The target was a domain of human CEMIP (UniProt Q8WUJ3): NDFAYIEVDGKKYPSSEDGIQVVVIDGNQGRVVSHTSFRNSILQGIPWQLFNYVATIPDNSIVLMASKGRYVSRGPWTRVLEKLGADRGLKLKEQMAFVGFKGSFRPIWVTLDTEDHKAKIFQVVPIPVVKKKKL

The starting binder was a nanobody, numbered here sequentially along its chain: QVQLVESGGGLVQPGGSLRLSCAASGFTFSSYDMTWVRQAPGKGPEWIAYIYSGGDTMRDDSTKGRFTISRDNAKNTLYLQMTSLKPEDTALYYCARGLDEWSPFDYRGPGTQVTVSS

A model of the two together, with the target as the first chain:
Amino acid sequence: NDFAYIEVDGKKYPSSEDGIQVVVIDGNQGRVVSHTSFRNSILQGIPWQLFNYVATIPDNSIVLMASKGRYVSRGPWTRVLEKLGADRGLKLKEQMAFVGFKGSFRPIWVTLDTEDHKAKIFQVVPIPVVKKKKL
Amino acid sequence: QVQLVESGGGLVQPGGSLRLSCAASGFTFSSYDMTWVRQAPGKGPEWIAYIYSGGDTMRDDSTKGRFTISRDNAKNTLYLQMTSLKPEDTALYYCARGLDEWSPFDYRGPGTQVTVSS
């Protein structure tokens, strides 16, 4: 199945718009607290909306991201991935899936998968609540 | 006070070249990523090129390699070398300071106008 979605503890969070979808999980309780999409027009220019959104995410949050359809895979918005723990100088392919963290350290479970056809991450996060991400 | 002041714009014929400069003051220039952005009349802002504090760069594919971003940390100056200019490159070009926290481009200059016309 080529549809993009994020799944947390069995609940799916799909997106109907091409671009990037984001799900935020409270790292203390493990609850999903936000699900938002950023369409390509936001990602192509100066990505004010994306950076403002991420700036408001509380510390100790798990941040899941996944591409939907043809997304903008280059530009300043990709710096958000590094701020959430991805390696510097990354190159995104036609699809991406990401499990990141907003906080003062980089957990070992931070993961980026980027591929031309399908990107997928299955992850169990070892904190008080078990978390899984599936694209 | 953070200040960014662009210069080097002007009127140029198609096919010409310009080098834009951005003089920075009021912050530790070498510690920040920097970017060039342009805005044509009636359009939203469009990033052109981005340079990390460490010197690595990213460029927008739409310029097809015609524009090169660089920096001179000793002079606190950001540059944009523009070649093979086309009428569609006509815009206000401004530099902006990149991320040091979760703020997107937290400061920009007033810009310098580039006009490409016969």
């Amino acid at each position: 199945n080529d549809f993009a979605y994020i799944e947390v503890d069995g609940k799916k969070y799909p997106s109907s718009e091409d671009g990037i979808q984001v799900v935020v999980i409270d790292g203390n309780q493990g609850r999903v607290v936000s699900h938002t999409s950023f369409r390509n027009s936001i990602l192509q220019g100066i990505p004010w909306q994306l950076f403002n959104y991420v700036a408001t995410i509380p510390d100790n949050s798990i941040v899941l991201m996944a591409s939907k359809g043809r997304y903008v895979s280059r530009g300043p918005w990709t710096r958000v991935l590094e701020k959430l723990g991805a390696d510097r100088g990354l190159k995104l392919k036609e699809q991406m899936a990401f499990v990141g963290f907003k906080g003062s350290f980089r957990p070992i479970w931070v993961t980026l998968d980027t591929e031309d056809h399908k990107a997928k991450i299955f992850q169990v996060v070892p904190i008080p609540v078990v978390k899984k991400k599936k694209l | 006070q953070v200040q960014l002041v662009e210069s080097g714009g002007g009127l140029v014929q198609p096919g010409g070249s310009l080098r834009l400069s951005c003089a920075a003051s009021g912050f530790t220039f070498s510690s920040y990523d920097m970017t060039w952005v342009r805005q044509a009349p009636g359009k939203g802002p469009e990033w052109i090129a981005y340079i990390y504090s460490g010197g690595d760069t990213m460029r927008d594919d739409s310029t097809k390699g015609r524009f090169t971003i660089s920096r001179d940390n000793a002079k606190n100056t950001l540059y944009l070398q523009m070649t093979s200019l086309k009428p569609e490159d006509t815009a206000l070009y401004y530099c902006a300071r990149g991320l040091d926290e979760w703020s997107p481009f937290d400061y920009r200059g007033p810009g310098t106008q580039v006009t490409v016309s016969s």

All structures and binding outcomes below were computed, and none was measured.

The first variant combined M58H in CDR2 with L99W in CDR3. The starting nanobody, the initial reference, had no reliable pose from which to read contacts. With both substitutions, binding was expected to stay equally poor. The variant also lacked a settled pose and was dropped.

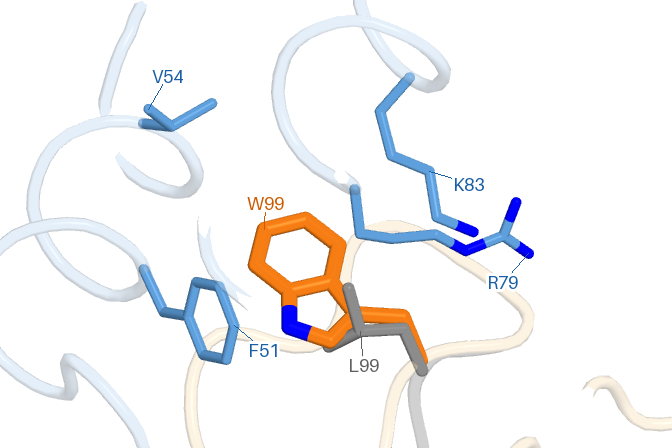
L99W beside target Phe51, Val54, Arg79 and Lys83, with the old side chain gray, the new one orange and the target's residues blue. In every panel, a dashed line is a polar contact in that particular model; the text goes by what most predictions agree on, which may be fewer bonds.

D100S and S103Y changed CDR3 residues whose contacts were likewise undefined. The predicted verdict was improved binding, and this variant became the reference. Tyr103 rested against target Ala55, while Ser100 grazed target Lys83. Aromatic cover for a small hydrophobic residue may have helped, but neither substitution was tested alone.

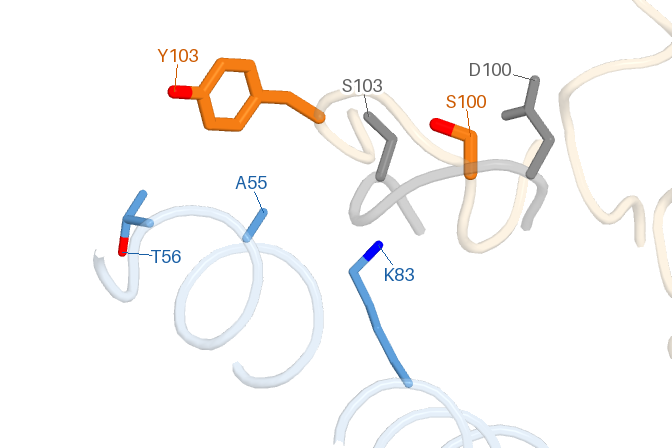
S103Y and D100S with target Ala55, Thr56 and Lys83.

P104W replaced a CDR3 proline that lay against target Phe51. Its computed consequence was a loss of binding. No dependable pose remained, so contacts could not explain why.

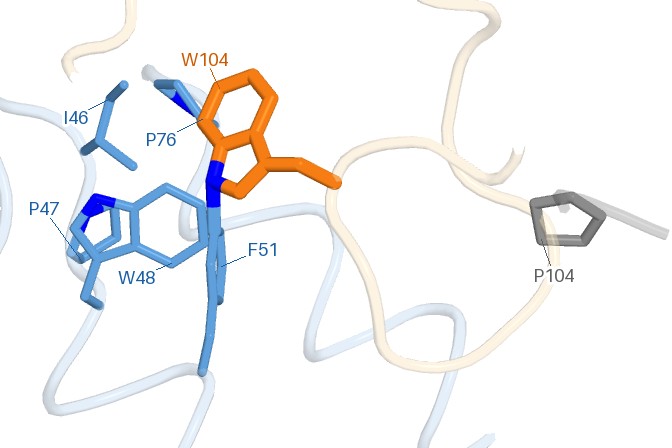
P104W with target Ile46, Trp48 and Phe51, the old binder overlaid on the new pose.

P104Y exchanged the same proline, beside target Phe51, for tyrosine. Binding was expected to stay about level with the reference. The pose was uncertain, and proline stayed.

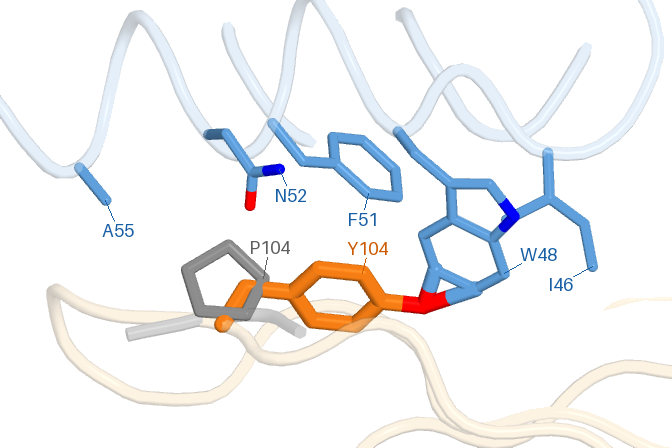
P104Y with target Trp48, Phe51 and Asn52.

G54S, L99F and Y103D came together. Gly54 in CDR2 had no stable contact, Leu99 sat against target Phe51, Arg79 and Val80, and Tyr103 covered target Ala55. The modelled verdict was impaired binding. The binder could not be placed reliably; a charge facing a hydrophobic spot was one possible cause, inseparable from the other changes.

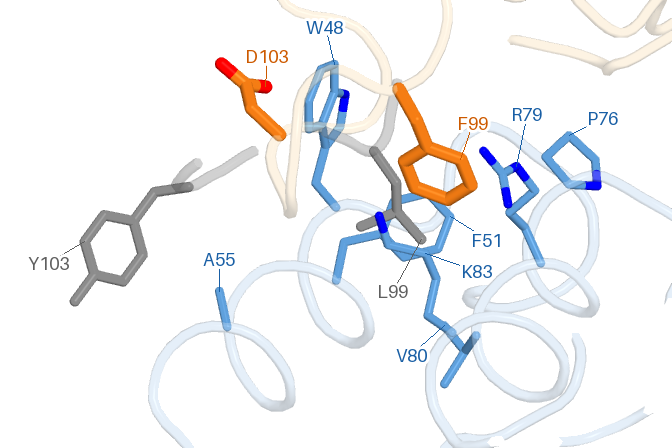
L99F and Y103D with target Phe51, Ala55, Arg79 and Val80.

L99W and F105H replaced that same leucine and a CDR3 phenylalanine that brushed target Trp48 and Asn52. The predicted consequence was a large gain in binding, and both entered the reference. Trp99 spanned target Phe51, Val54, Ala55, Arg79 and Lys83, while His105 only skimmed target Trp48. Binder Pro104 gained packing against target Trp48 and Asn52, although Tyr103 left target Ala55. The broad indole plausibly filled the space between two helices better than leucine. However, L99W had not rescued the first variant, so its value probably depended on the accompanying residues.

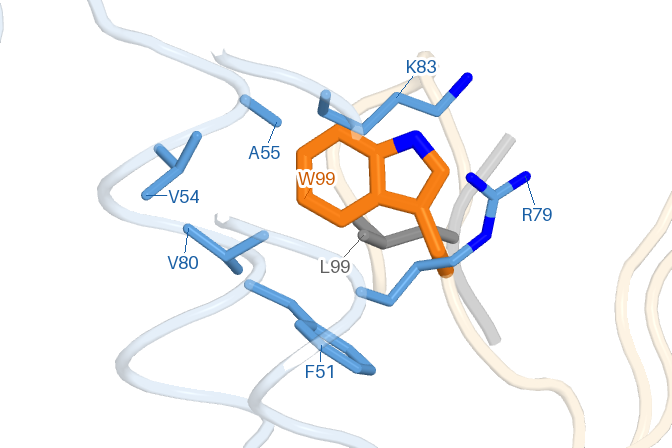
L99W with target Phe51, Val54, Ala55, Arg79, Val80 and Lys83.

M58E put an acid in CDR2 where methionine had leaned on target Pro76 and Arg79. Binding was expected to fall far below the reference. No credible pose survived. Despite the nearby arginine, a carboxylate probably made a poor partner for the nonpolar proline ring.

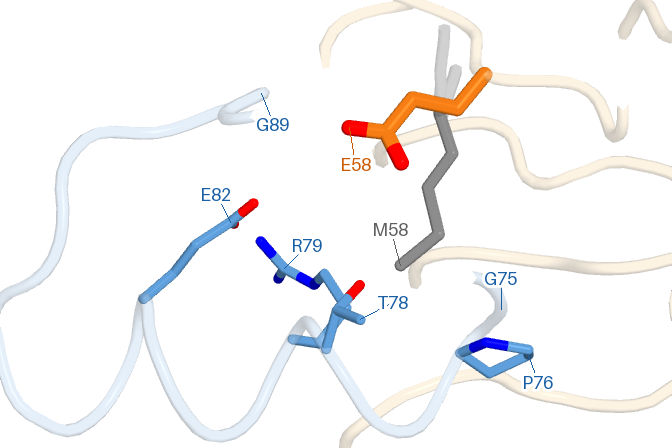
M58E with target Gly75, Pro76, Arg79 and Glu82.

Y32H in CDR1 joined S53E and G54S in CDR2, all at positions without lasting target contacts. The predicted verdict was essentially unchanged binding, and the reference stood. Glu53 formed salt bridges with target Arg79 and Arg88, Ser54 hydrogen-bonded to the latter, and packing was added at target Ile46 and Trp48. Meanwhile, binder Tyr50 and Met58 lost target Arg79, and Asp106 lost its hydrogen bond to target Trp48. Gains and losses may have cancelled.

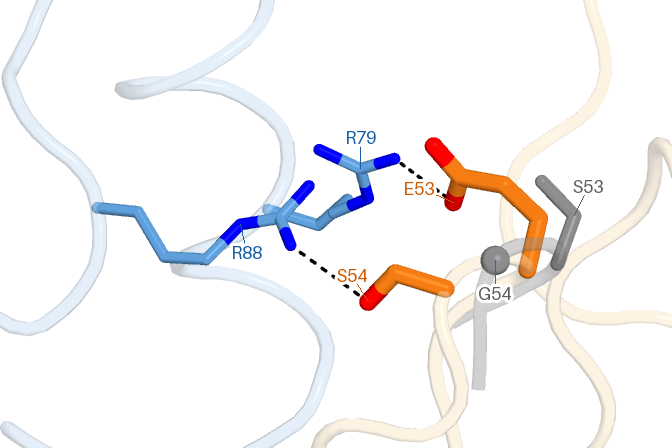
S53E and G54S with target Arg79 and Arg88.

The next variant carried T35I, S53D and P104W. Thr35 in CDR1 had touched target Ile46, Ser53 had no regular partner, and Pro104 had met target Trp48, Phe51 and Asn52. The computed effect on binding was negligible, and none was kept. Ile35 and Trp104 retained the old partners, while Asp53 found none. Binder Glu101 and Trp102 gained contacts around target Lys83, but the Met58 contact with target Arg79 and the Asp106 hydrogen bond again disappeared. Extra bulk apparently rearranged the interface without net benefit.

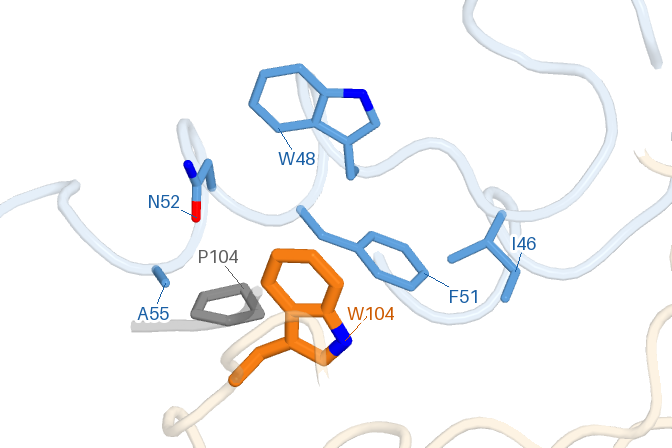
P104W with target Trp48, Phe51 and Asn52.

Y32H alone altered a tyrosine with no persistent target contact. Binding was expected to remain level, and tyrosine stayed. His32 was similarly unengaged, which probably explained the indifference, although binder Tyr50 and Met58 slipped off target Arg79 and binder Lys64 approached the like-charged target Arg74.

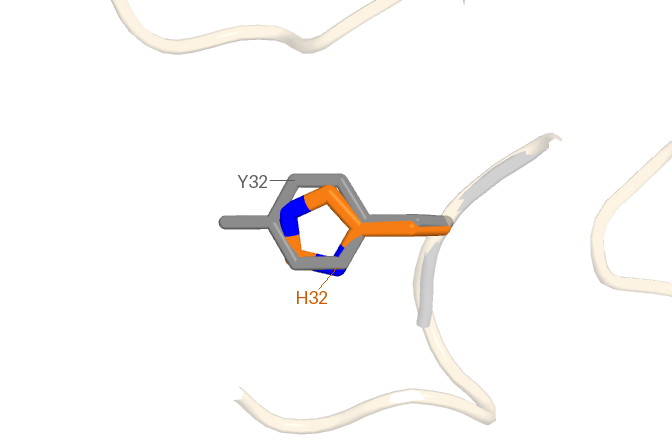
Y32H, with no target residue near enough to draw.

W102K replaced a CDR3 tryptophan that had no consistent hold on the target. The modelled verdict was a slight improvement in binding, and Lys102 joined the reference. It made no stable contact either, and binder Pro104 lost its packing against target Trp48. The contacts did not explain this small gain.

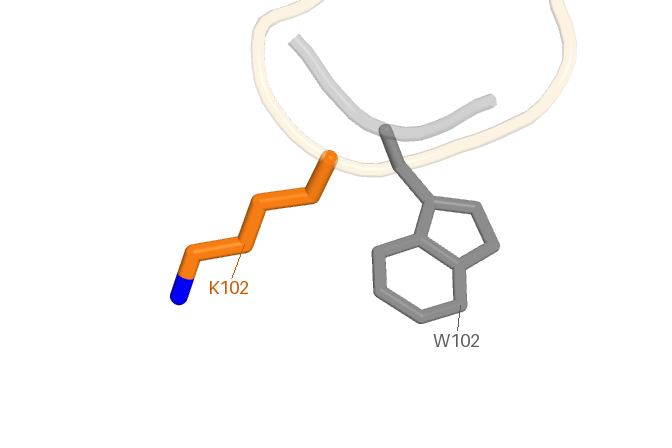
W102K, with no target residue near enough to draw.

P104Y was revisited, with the proline now only grazing target Asn52. It made little difference to predicted binding and was not retained. Tyr104 formed a backbone hydrogen bond with target Asn52, which Tyr103 also contacted. Binder Pro45 reached target Gly45, and binder Asp61 paired with target Lys91. Why these additions brought no benefit was unclear.

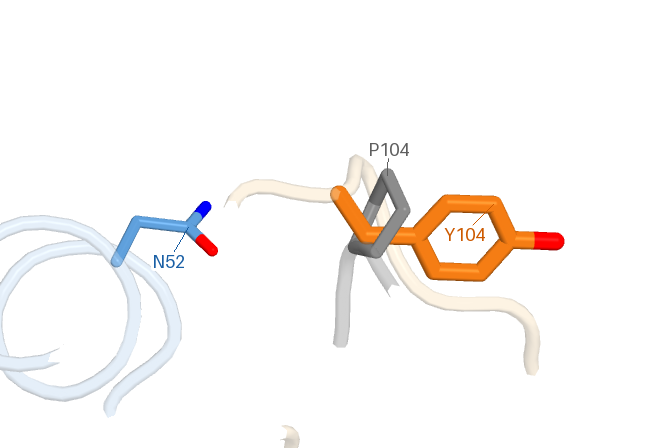
P104Y with target Asn52.

Y32H, Y103S and P104Y replaced two tyrosines then lacking firm contacts, plus the proline near target Asn52. Binding was expected to match the reference, which remained in place. Tyr104 lay against target Trp48 and Phe51, Ser103 brushed target Asn52, and His32 stayed free. Lost packing of binder Met58 against target Gly75 and of Asp106 against target Trp48 may have offset the additions.

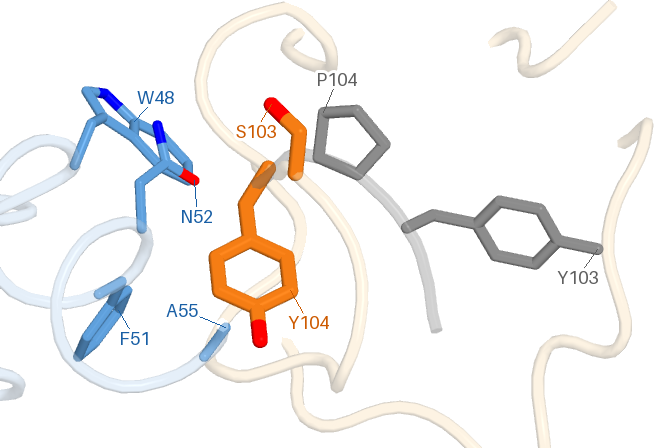
P104Y and Y103S with target Trp48, Phe51, Asn52 and Ala55.

S53D alone changed the unengaged CDR2 serine. The computed verdict was no appreciable change in binding, so serine stayed. Asp53 found no lasting partner, suggesting that its charge contributed little. Elsewhere, the binder gained contacts with target Gly45, Asn52 and Thr56 and lost one with target Gly75.

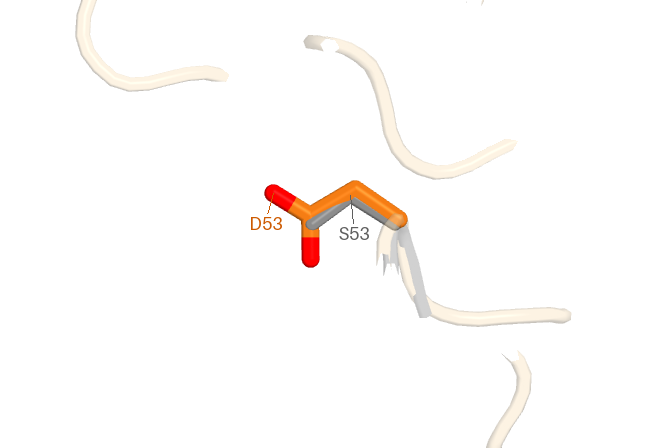
S53D, with no target residue near enough to draw.

T35M lengthened the CDR1 side chain resting on target Ile46. Its predicted consequence for binding was negligible, and it was set aside. Met35 reached target Pro76 as well as Ile46, and the binder framework added contacts with target Gln44, Gly45 and Ile46. As with isoleucine earlier, the site seemed to tolerate bulk without rewarding it.

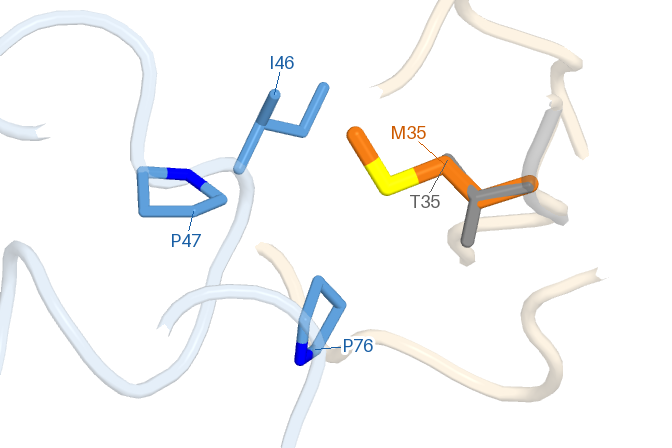
T35M with target Ile46, Pro47 and Pro76.

S31D in CDR1 was combined with S53D and P104Y. Neither serine had a stable contact, and the proline only skimmed target Asn52. Binding was expected to increase over the reference, and all three were carried forward. Tyr104 packed against target Trp48, hydrogen-bonded to it, and made a backbone hydrogen bond with target Asn52, which Tyr103 also met. Asp53 brushed target Arg79, while Asp31 had no partner. Better anchoring of CDR3 and added negative charge near a basic surface may have cooperated. S53D and P104Y had each been neutral alone and S31D was never isolated, so no single substitution earned the credit.

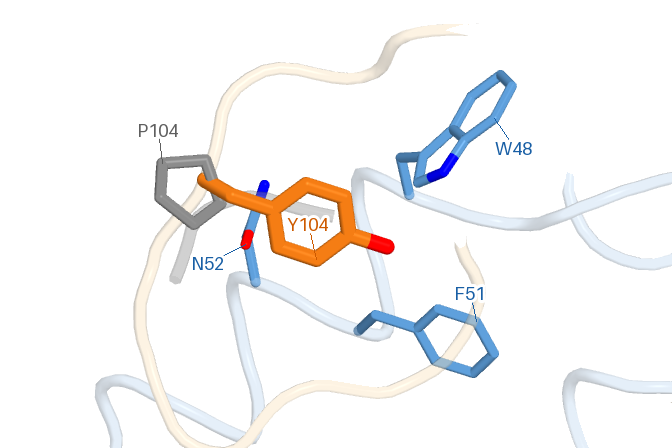
P104Y with target Trp48, Phe51 and Asn52.

Y52K, W99I and Y104F changed three aromatic residues. Tyr52 in CDR2 had lain against target Arg79, Glu82 and Arg88, hydrogen-bonding to the glutamate. Trp99 had bridged the two target helices, and Tyr104 had held target Trp48 and Asn52. The predicted verdict was severely impaired binding, and the variant was discarded. No trustworthy pose remained. Lysine near arginines, a smaller residue between the helices and a missing hydroxyl could each have contributed.

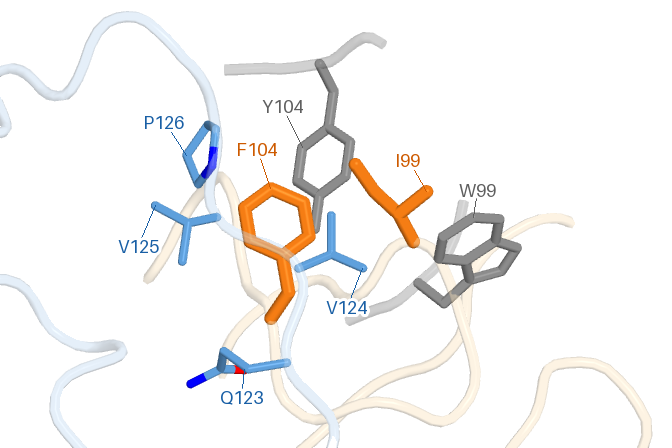
Y104F and W99I with target Gln123, Val124, Val125 and Pro126, the old binder overlaid on the new pose.

The best design carried S31D, S53D, L99W, D100S, W102K, S103Y, P104Y and F105H. It was predicted to bind far better than the start, with moderate confidence in its interface. Its sequence was: QVQLVESGGGLVQPGGSLRLSCAASGFTFSDYDMTWVRQAPGKGPEWIAYIYDGGDTMRDDSTKGRFTISRDNAKNTLYLQMTSLKPEDTALYYCARGWSEKYYHDYRGPGTQVTVSS

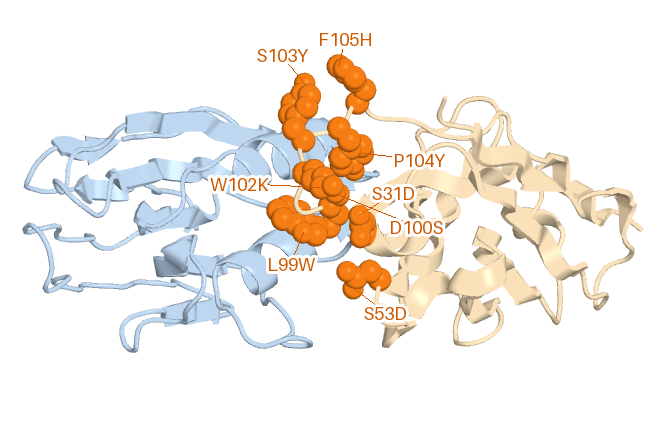
The whole final complex, with the target pale blue, the binder pale orange and side chains differing from the start as orange spheres.

Overall, the predictions favored a large aromatic at binder position 99, where tryptophan covered target Phe51, Val54 and Ala55 on one helix and Arg79, Val80 and Lys83 on the other. Binder Tyr103 and Tyr104 extended that cover across target Trp48, Asn52 and Thr56, although Tyr104 featured in a gain only in combination. Uncharged side chains suited the adjoining surface, with binder Thr35 and Val37 on target Ile46, and binder Trp47, Tyr50 and Met58 around target Pro76. Binder Tyr52 supplied a hydrogen bond to target Glu82, while binder Asp33, Asp56, Asp60 and Glu101 paired with target Arg79, Arg88, Arg74 and Lys83, respectively.

The predictions argued against an acid at binder position 58, against replacing Tyr52, Trp99 and Tyr104 together, and more tentatively against an acid at 103. Histidine at 32, extra bulk at 35 and an acid at 53 alone offered no computed advantage. What they favored was an aromatic core on the target's helices, bordered by acids facing its basic residues.